User: What is the target, and where does the nanobody sit on it?

Reply: It is an SCP2 sterol-binding domain-containing protein from Aquidulcibacter sp., possibly just one domain of it. The site spans helical segments and the loops and short strand between them, mixing hydrophobic side chains with threonines and arginines.

User: Here is the target: MAYRRNTIASVPFASLEWGKALMERLNLNTAYARLAATWQGAVLFQDTETCRFLWLDIYEGKCRDVAAWTSTGDPATRDAPFVFRARTAVWRRLCEGTLHPTTALATRQLKVTGNMLQVMRYAQATVAMVKSAQEVSTSWT

And here is the starting nanobody: QVQLVETGGGLVQPGGSLRLSCTASGFPYPFDFFTWYRQAPGKQRELVAVINVLIGKANYTDSVRGRFTISRDNTKNMVYLQMNSLKPEDTAVYYCNVFPNESWGQGTQVTVSS

In silico complex, binder last:
């Protein structure tokens, strides 16, 4: 990919295509695999402004499946013990590397529903996942 | 300056109780997640309990669930860990913190001896 083909087409944040790109990069991320080796449980991401939901089946350092949808209703249509919610600008700053995930949690920019002890125990796995997300060519329209 | 001061540790017999106290000050943010960690000799520091003071929800590691209670006094800027039914495996230096702060206080030693 030496010219135009080296420009990976952007995909909308939290779309199915975005989630599949994240899954691919996450499954190649050896730091994430080590840091999340004992994690069991799906994770749901919500953009509260676009009403997009991205569901990741996370199991022992691997992402096994993804789903994505748009809804104005209850986000609990899939079993996910953890739900992370934020406005589009916060997701963008996380993906662009201008906002650290633990700062976002501490300042309530990124809100979590679920066992906070597990979220904090796996804070470095979350950082590694965000680094994989930063590798996805993302559209914010 | 960030300050974390833990008190209330001591020597106790198995089955006994202790109440740890934590003063956390000097943070540049409102802090919503107060934590207790412990570190036994030769082991890594581990998260034991967390309280989200905005919604009043606490979570515990399985080894202490039902025996330990994390709480905050809204009027005193203090966080507590009530530790009941203590076991020898609870022996450790206990540290409080405020997520996501990475500096630590001196901790308070809890020793549960048979």
């Amino acid at each position: 990919m030496a010219y135009r083909r080296n420009t990976i087409a952007s995909v909308p944040f939290a779309s199915l295509e975005w989630g599949k790109a994240l899954m691919e990069r996450l499954n190649l991320n050896t730091a994430y695999a080590r840091l999340a080796a004992t994690w069991q449980g799906a994770v749901l991401f919500q953009d509260t402004e676009t009403c997009r939901f991205l569901w990741l089946d996370i199991y022992e350092g691997k992402c096994r499946d993804v789903a994505a949808w748009t809804s104005t209703g209850d986000p609990a249509t899939r079993d996910a013990p953890f739900v992370f919610r934020a406005r589009t600008a916060v997701w963008r700053r996380l993906c662009e590397g201008t906002l650290h995930p633990t700062t976002a949690l501490a300042t309530r920019q990124l809100k979590v529903t679920g066992n906070m002890l597990q979220v904090m125990r796996y804070a470095q796995a979350t950082v590694a996942m965000v680094k994989s997300a930063q590798e996805v060519s993302t559209s914010w329209t | 300056q960030v300050q974390l001061v833990e008190t209330g540790g001591g020597l106790v017999q198995p089955g006994g109780s202790l109440r740890l106290s934590c003063t956390a000050s000097g943070f540049p943010y409102p802090f919503d997640f107060f934590t207790w960690y412990r570190q036994a000799p030769g082991k890594q520091r581990e998260l034991v309990a967390v309280i989200n003071v905005l919604i009043g929800k606490a979570n515990y590691t399985d080894s202490v669930r039902g025996r330990f209670t994390i709480s905050r006094d809204n009027t005193k800027n203090m966080v507590y860990l009530q530790m009941n039914s203590l076991k020898p495996e609870d022996t450790a230096v206990y540290y409080c913190n405020v997520f996501p702060n990475e500096s630590w206080g001196q901790g308070t030693q809890v020793t549960v001896s048979s």

Reply: Numbering runs sequentially along each chain, without an antibody scheme, and all mutations are in the nanobody. Every structure and outcome here is a computed prediction, and real binding may differ.

User: In CDR1, Y29 rests on target T107, while F99 in CDR3 meets target T102, L105 and M120. What does Y29D/F99V do?

Reply: It is predicted to impair binding, so the starting design remains the current lead. The mutant has no reliable placement. Valine may be too short to replace the ring, though either mutation could be responsible.

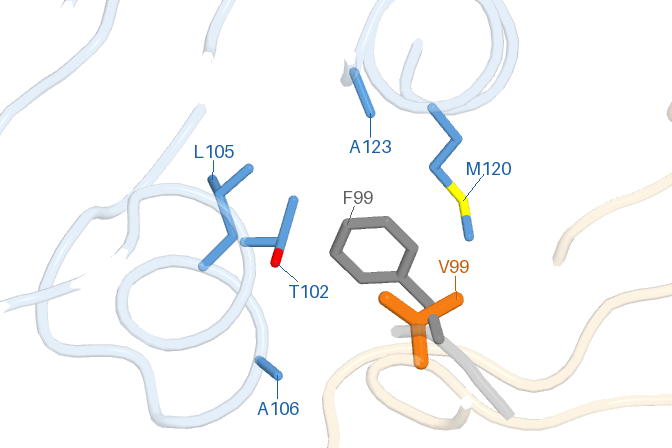
F99V overlaid on the earlier pose, with the old side chain gray, the new orange, and target T102, L105 and M120 blue. Each close-up shows one of several predicted models, with close polar atoms joined by dashes; some don't hold up in repeat predictions, and the text doesn't count them.

User: D32 forms a salt bridge with target R108, and F33 touches target M116. How about D32S/F33W?

Reply: The pair is predicted to be deleterious. Its position is uncertain, but serine gives up the charge, and tryptophan may be too bulky.

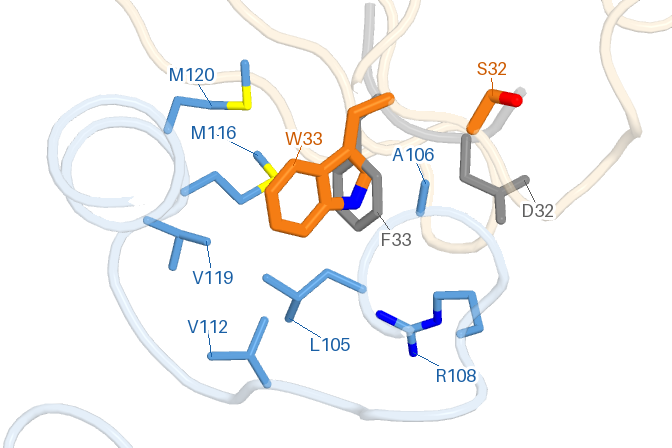
D32S/F33W beside target R108 and M116.

User: In CDR2, V50 contacts target M116, L117 and M120, and L54 lies against target R108. And V50P/L54T?

Reply: Binding is predicted to be impaired. No dependable complex emerges; proline, which lacks a backbone hydrogen bond donor, might distort the nanobody's strand.

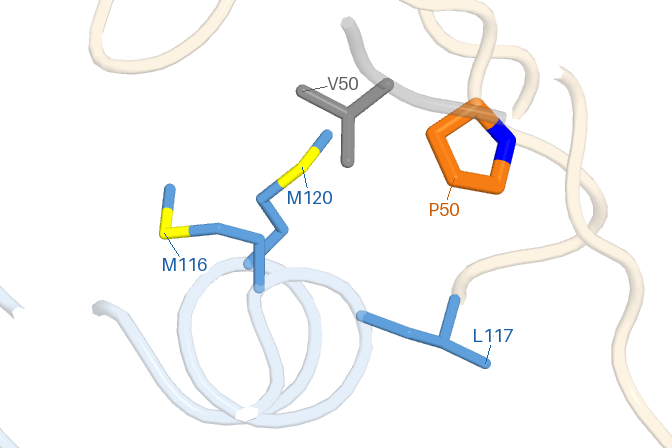
V50P near target M116, L117 and M120.

User: What about F99W/P100L, changing that CDR3 ring and the proline touching target T102 and A106?

Reply: This is predicted to be deleterious. The new contacts are unclear, although two larger side chains could crowd the target's helices.

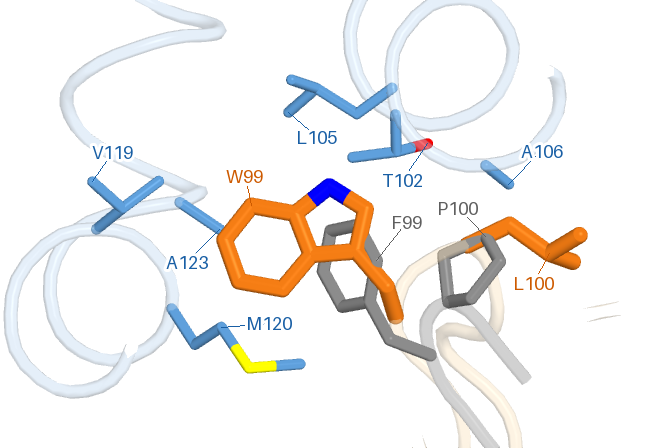
F99W/P100L facing target T102, L105, A106 and M120.

User: Y29R/L54E puts charges where tyrosine meets target T107 and leucine meets target R108. What happens?

Reply: It is predicted to improve binding and becomes the current lead. R29 only grazes target T103, and E54 target R108. Elsewhere, F31 gains contact with target A106 and T107, and D32 makes a backbone-to-backbone hydrogen bond with A106. D32 loses its salt bridge, while V50 leaves target M116 and F99 leaves target L105. The benefit may come from CDR1 settling differently, but neither mutation can be credited alone.

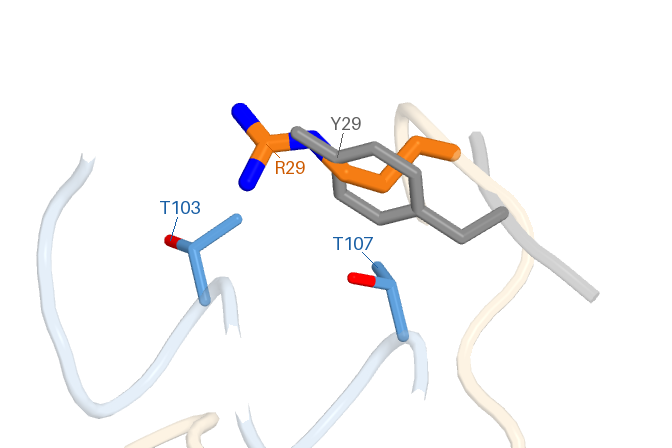
Y29R near target T103 and T107.

User: F33 now touches target A106, R108 and M116. What does F33I do?

Reply: In this lead it is predicted to be strongly deleterious. The nanobody cannot be placed with confidence, perhaps because the smaller side chain no longer spans those residues.

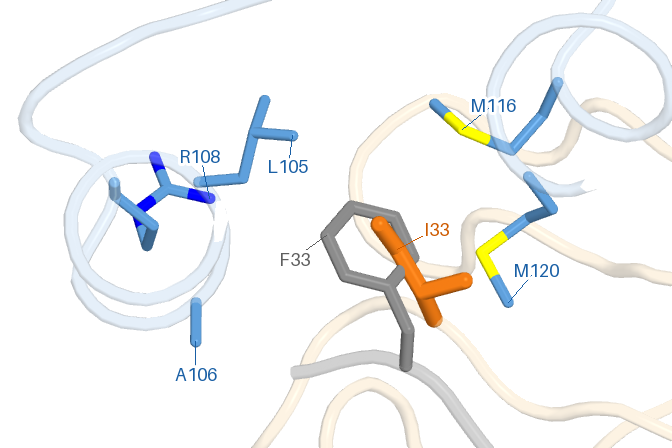
F33I among target A106, R108, M116 and M120.

User: P30 just brushes target T107, as N52 does target R108. How does P30N/N52E fare?

Reply: The pair is predicted to be beneficial and is carried forward. Contacts remain marginal, N30 with target A106 and T107, and E52 with R108, so they explain little. Attraction to the positive arginine or a freer CDR1 backbone might contribute.

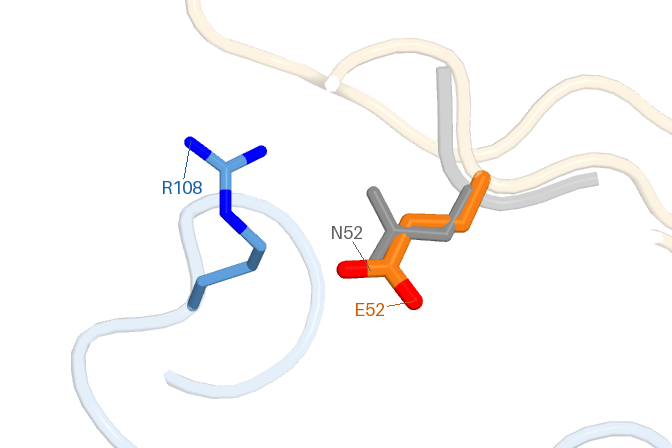
N52E beside target R108.

User: D32 bonds to target A106 and leans on R108, while F99 now contacts target T102, L105, A106, M120 and A123. What of D32W/F99V?

Reply: It is predicted to impair binding greatly. The arrangement is uncertain, but valine probably underfills the ring's pocket, and tryptophan removes a negative charge near R108.

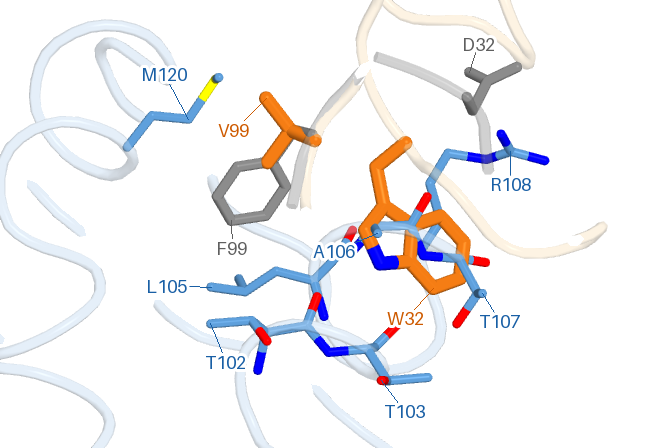
D32W/F99V overlaid on the earlier pose, with target T102, A106, R108 and M120.

User: And P100R alone, where proline sits against target T102 and A106?

Reply: That is predicted to be highly deleterious. Arginine touches and hydrogen bonds to target T102 and T103, while target M120 trades contact with T35 for F33. The new bonds may not repay the loss of proline's rigidity or the cost of partly burying a charge.

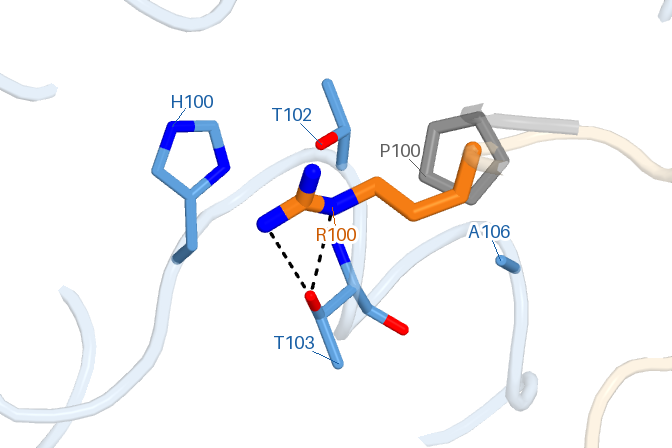
P100R with target T102, T103 and A106.

User: N59 skims target N115 and L117, and F99 occupies its pocket. What does N59A/F99Y give?

Reply: Binding is predicted to be severely impaired, and no trustworthy placement results. Tyrosine's hydroxyl may suit the largely nonpolar pocket poorly, though its effect cannot be separated from that of N59A.

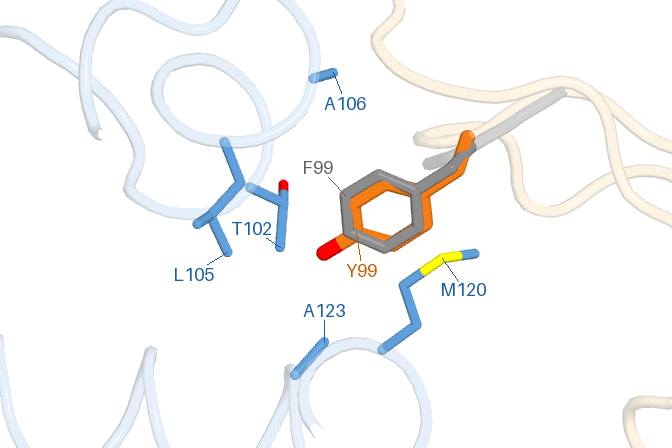
F99Y overlaid on the earlier pose, among target L105, M120 and A123.

User: T35 contacts target M120, and P100 target T102 and A106. How about T35I/P100T?

Reply: This mutant is predicted to be strongly deleterious. I35 keeps M120, but T100 retains only T102, and F31 loses target T107. F33 gains target M120 and framework L47 gains target R121, evidently without compensating. Losing proline may again change the shape of CDR3.

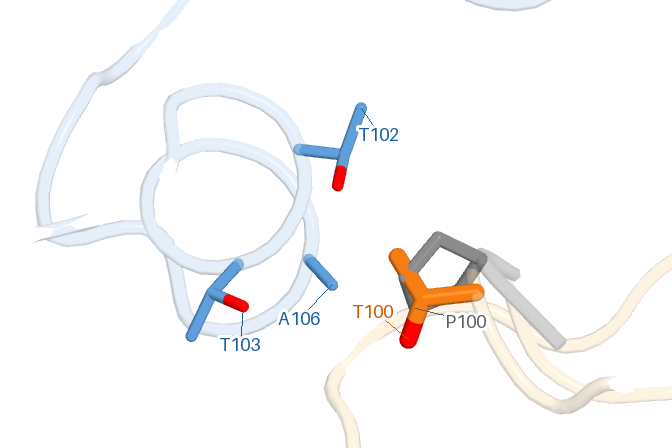
P100T beside target T102, T103 and A106.

User: What if F99L/P100R replaces both CDR3 residues lying over target T102 and A106?

Reply: It is predicted to impair binding sharply. Its contacts cannot be assigned, and since P100R alone fares very poorly, leucine's own effect is unknown.

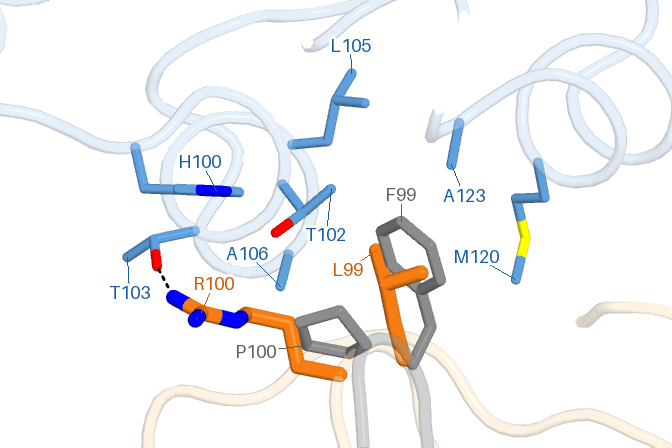
F99L/P100R near target T102, L105, A106 and M120.

User: With P30N/N52E present, F33 still touches target A106, R108 and M116. What does F33I do here?

Reply: Here it is predicted to improve binding, and it joins the current lead. I33 keeps A106 and M116 and exchanges R108 for target M120. V50 and E52 gain M116, and K57 hydrogen bonds to the backbone of target G114. Only P30N/N52E distinguishes this from the earlier F33I mutant. Possibly E52 can take over R108 once the ring is gone, leaving isoleucine to serve the methionines.

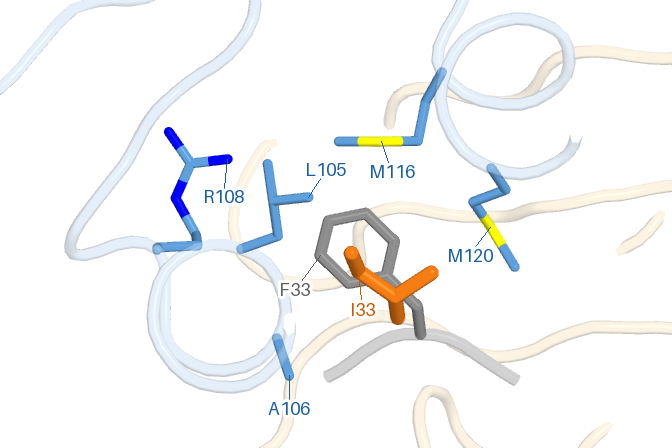
F33I with target A106, R108, M116 and M120.

User: V50 covers target M116, L117 and M120, while E52 touches M116 and now forms a salt bridge with target R108. And V50A/E52D?

Reply: Shortening both is predicted to be very deleterious. D52 keeps the bridge but loses M116, and A50 reaches only M120. Although N59 gains target L117, N30 loses target T107, and D32 loses its backbone bond and R108 contact. Reach seems to matter as well as charge.

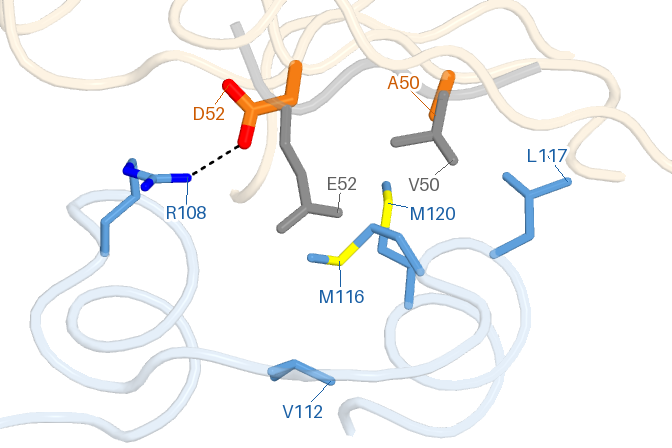
V50A/E52D facing target R108, M116, L117 and M120.

User: What about K57T, at the lysine bonded to target G114?

Reply: It is predicted to be neutral, and the current lead keeps K57. Threonine makes no lasting target contact, suggesting that the hydrogen bond adds little.

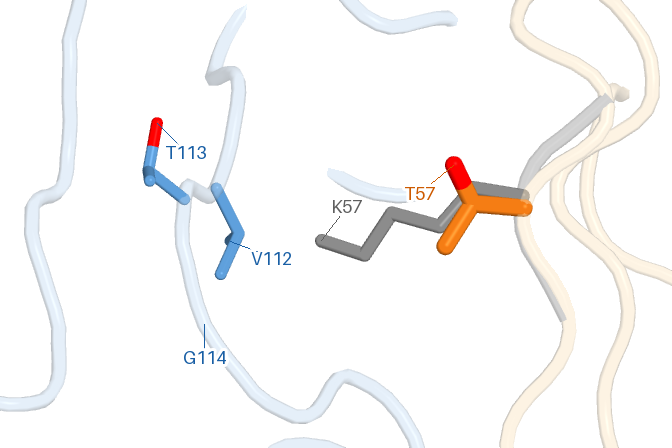
K57T near target V112, T113 and G114.

User: N30 now rests on target T107, and E54 forms a salt bridge with target R108. What does reverting them through N30P/E54L do?

Reply: Binding is predicted to be greatly impaired. Neither restored residue holds the target, D32 loses its backbone bond and R108 contact, and I33 leaves target A106. One or both positions probably help seat CDR1.

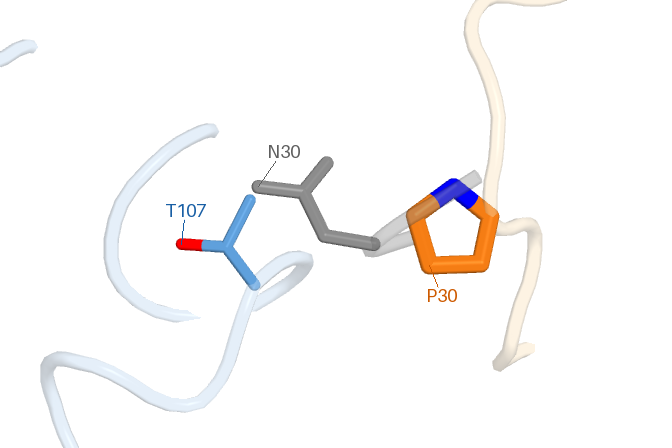
N30P beside target T107.

User: How does N30T/K57Y fare, changing the contacts with target T107 and G114?

Reply: It is predicted to be deleterious. T30 only brushes target A106 and T107, and Y57 target G114, N115 and M116. N59 swaps packing against N115 for a hydrogen bond. Since lysine appears dispensable, the cost may lie in losing N30 or accommodating tyrosine.

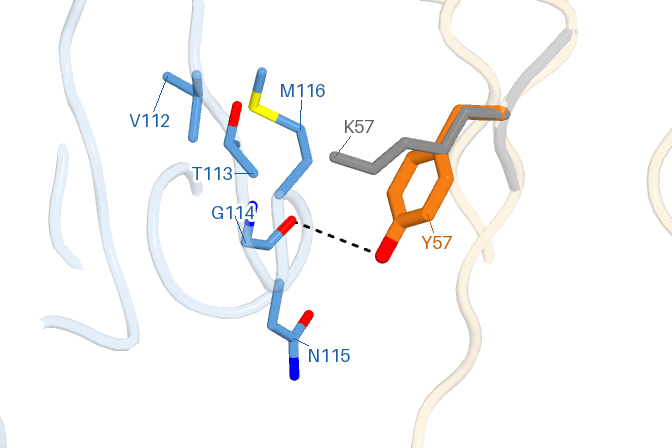
K57Y alongside target G114, N115 and M116.

User: I33 meets target A106, M116 and M120, and E52 meets target R108 and M116. What about I33H/E52I?

Reply: The pair is predicted to impair binding severely. No reliable geometry emerges, but a polar ring against the methionines and the loss of an acid beside R108 are plausible causes.

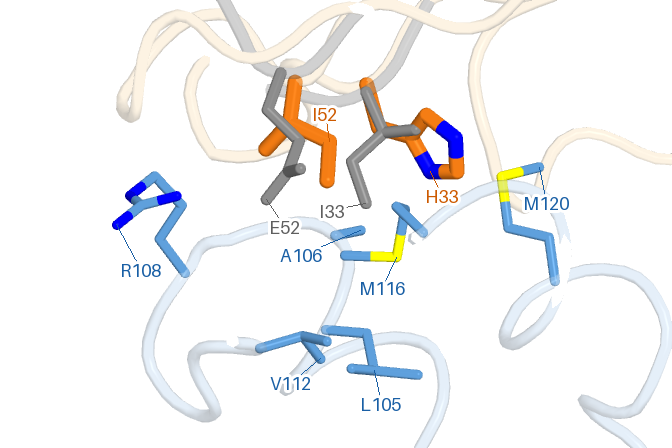
I33H/E52I overlaid on the earlier pose, with target R108, M116 and M120.

User: Which design is best overall?

Reply: Y29R/P30N/F33I/N52E/L54E is predicted to improve binding greatly over the start, with a confidently modelled interface. Its sequence is: QVQLVETGGGLVQPGGSLRLSCTASGFPRNFDIFTWYRQAPGKQRELVAVIEVEIGKANYTDSVRGRFTISRDNTKNMVYLQMNSLKPEDTAVYYCNVFPNESWGQGTQVTVSS

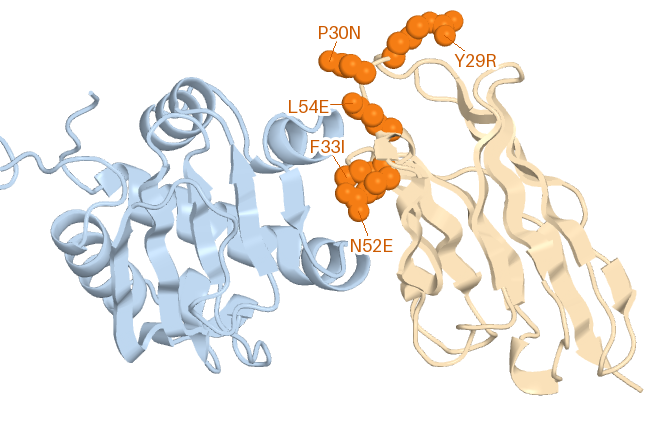
The final complex, with the target pale blue, the nanobody pale orange and mutated side chains as orange spheres.

User: What does this target want from a binder?

Reply: The predictions favor hydrophobic cover for target M116, L117 and M120, supplied by I33, L47 and V50 with help from T35. They favor acids around target R108, where E52 and E54 form salt bridges, and isoleucine at 33 helps only once P30N/N52E is present. N30, F31 and the D32 backbone hold CDR1 against target A106 and T107. In CDR3, phenylalanine at 99 fills the pocket around target L105 and A123, beside proline at 100. Position 57 accepts lysine or threonine.

The predictions disfavor replacing F99 or P100, shortening V50 and E52 together, and removing acids near R108, although most of that evidence comes from paired mutations.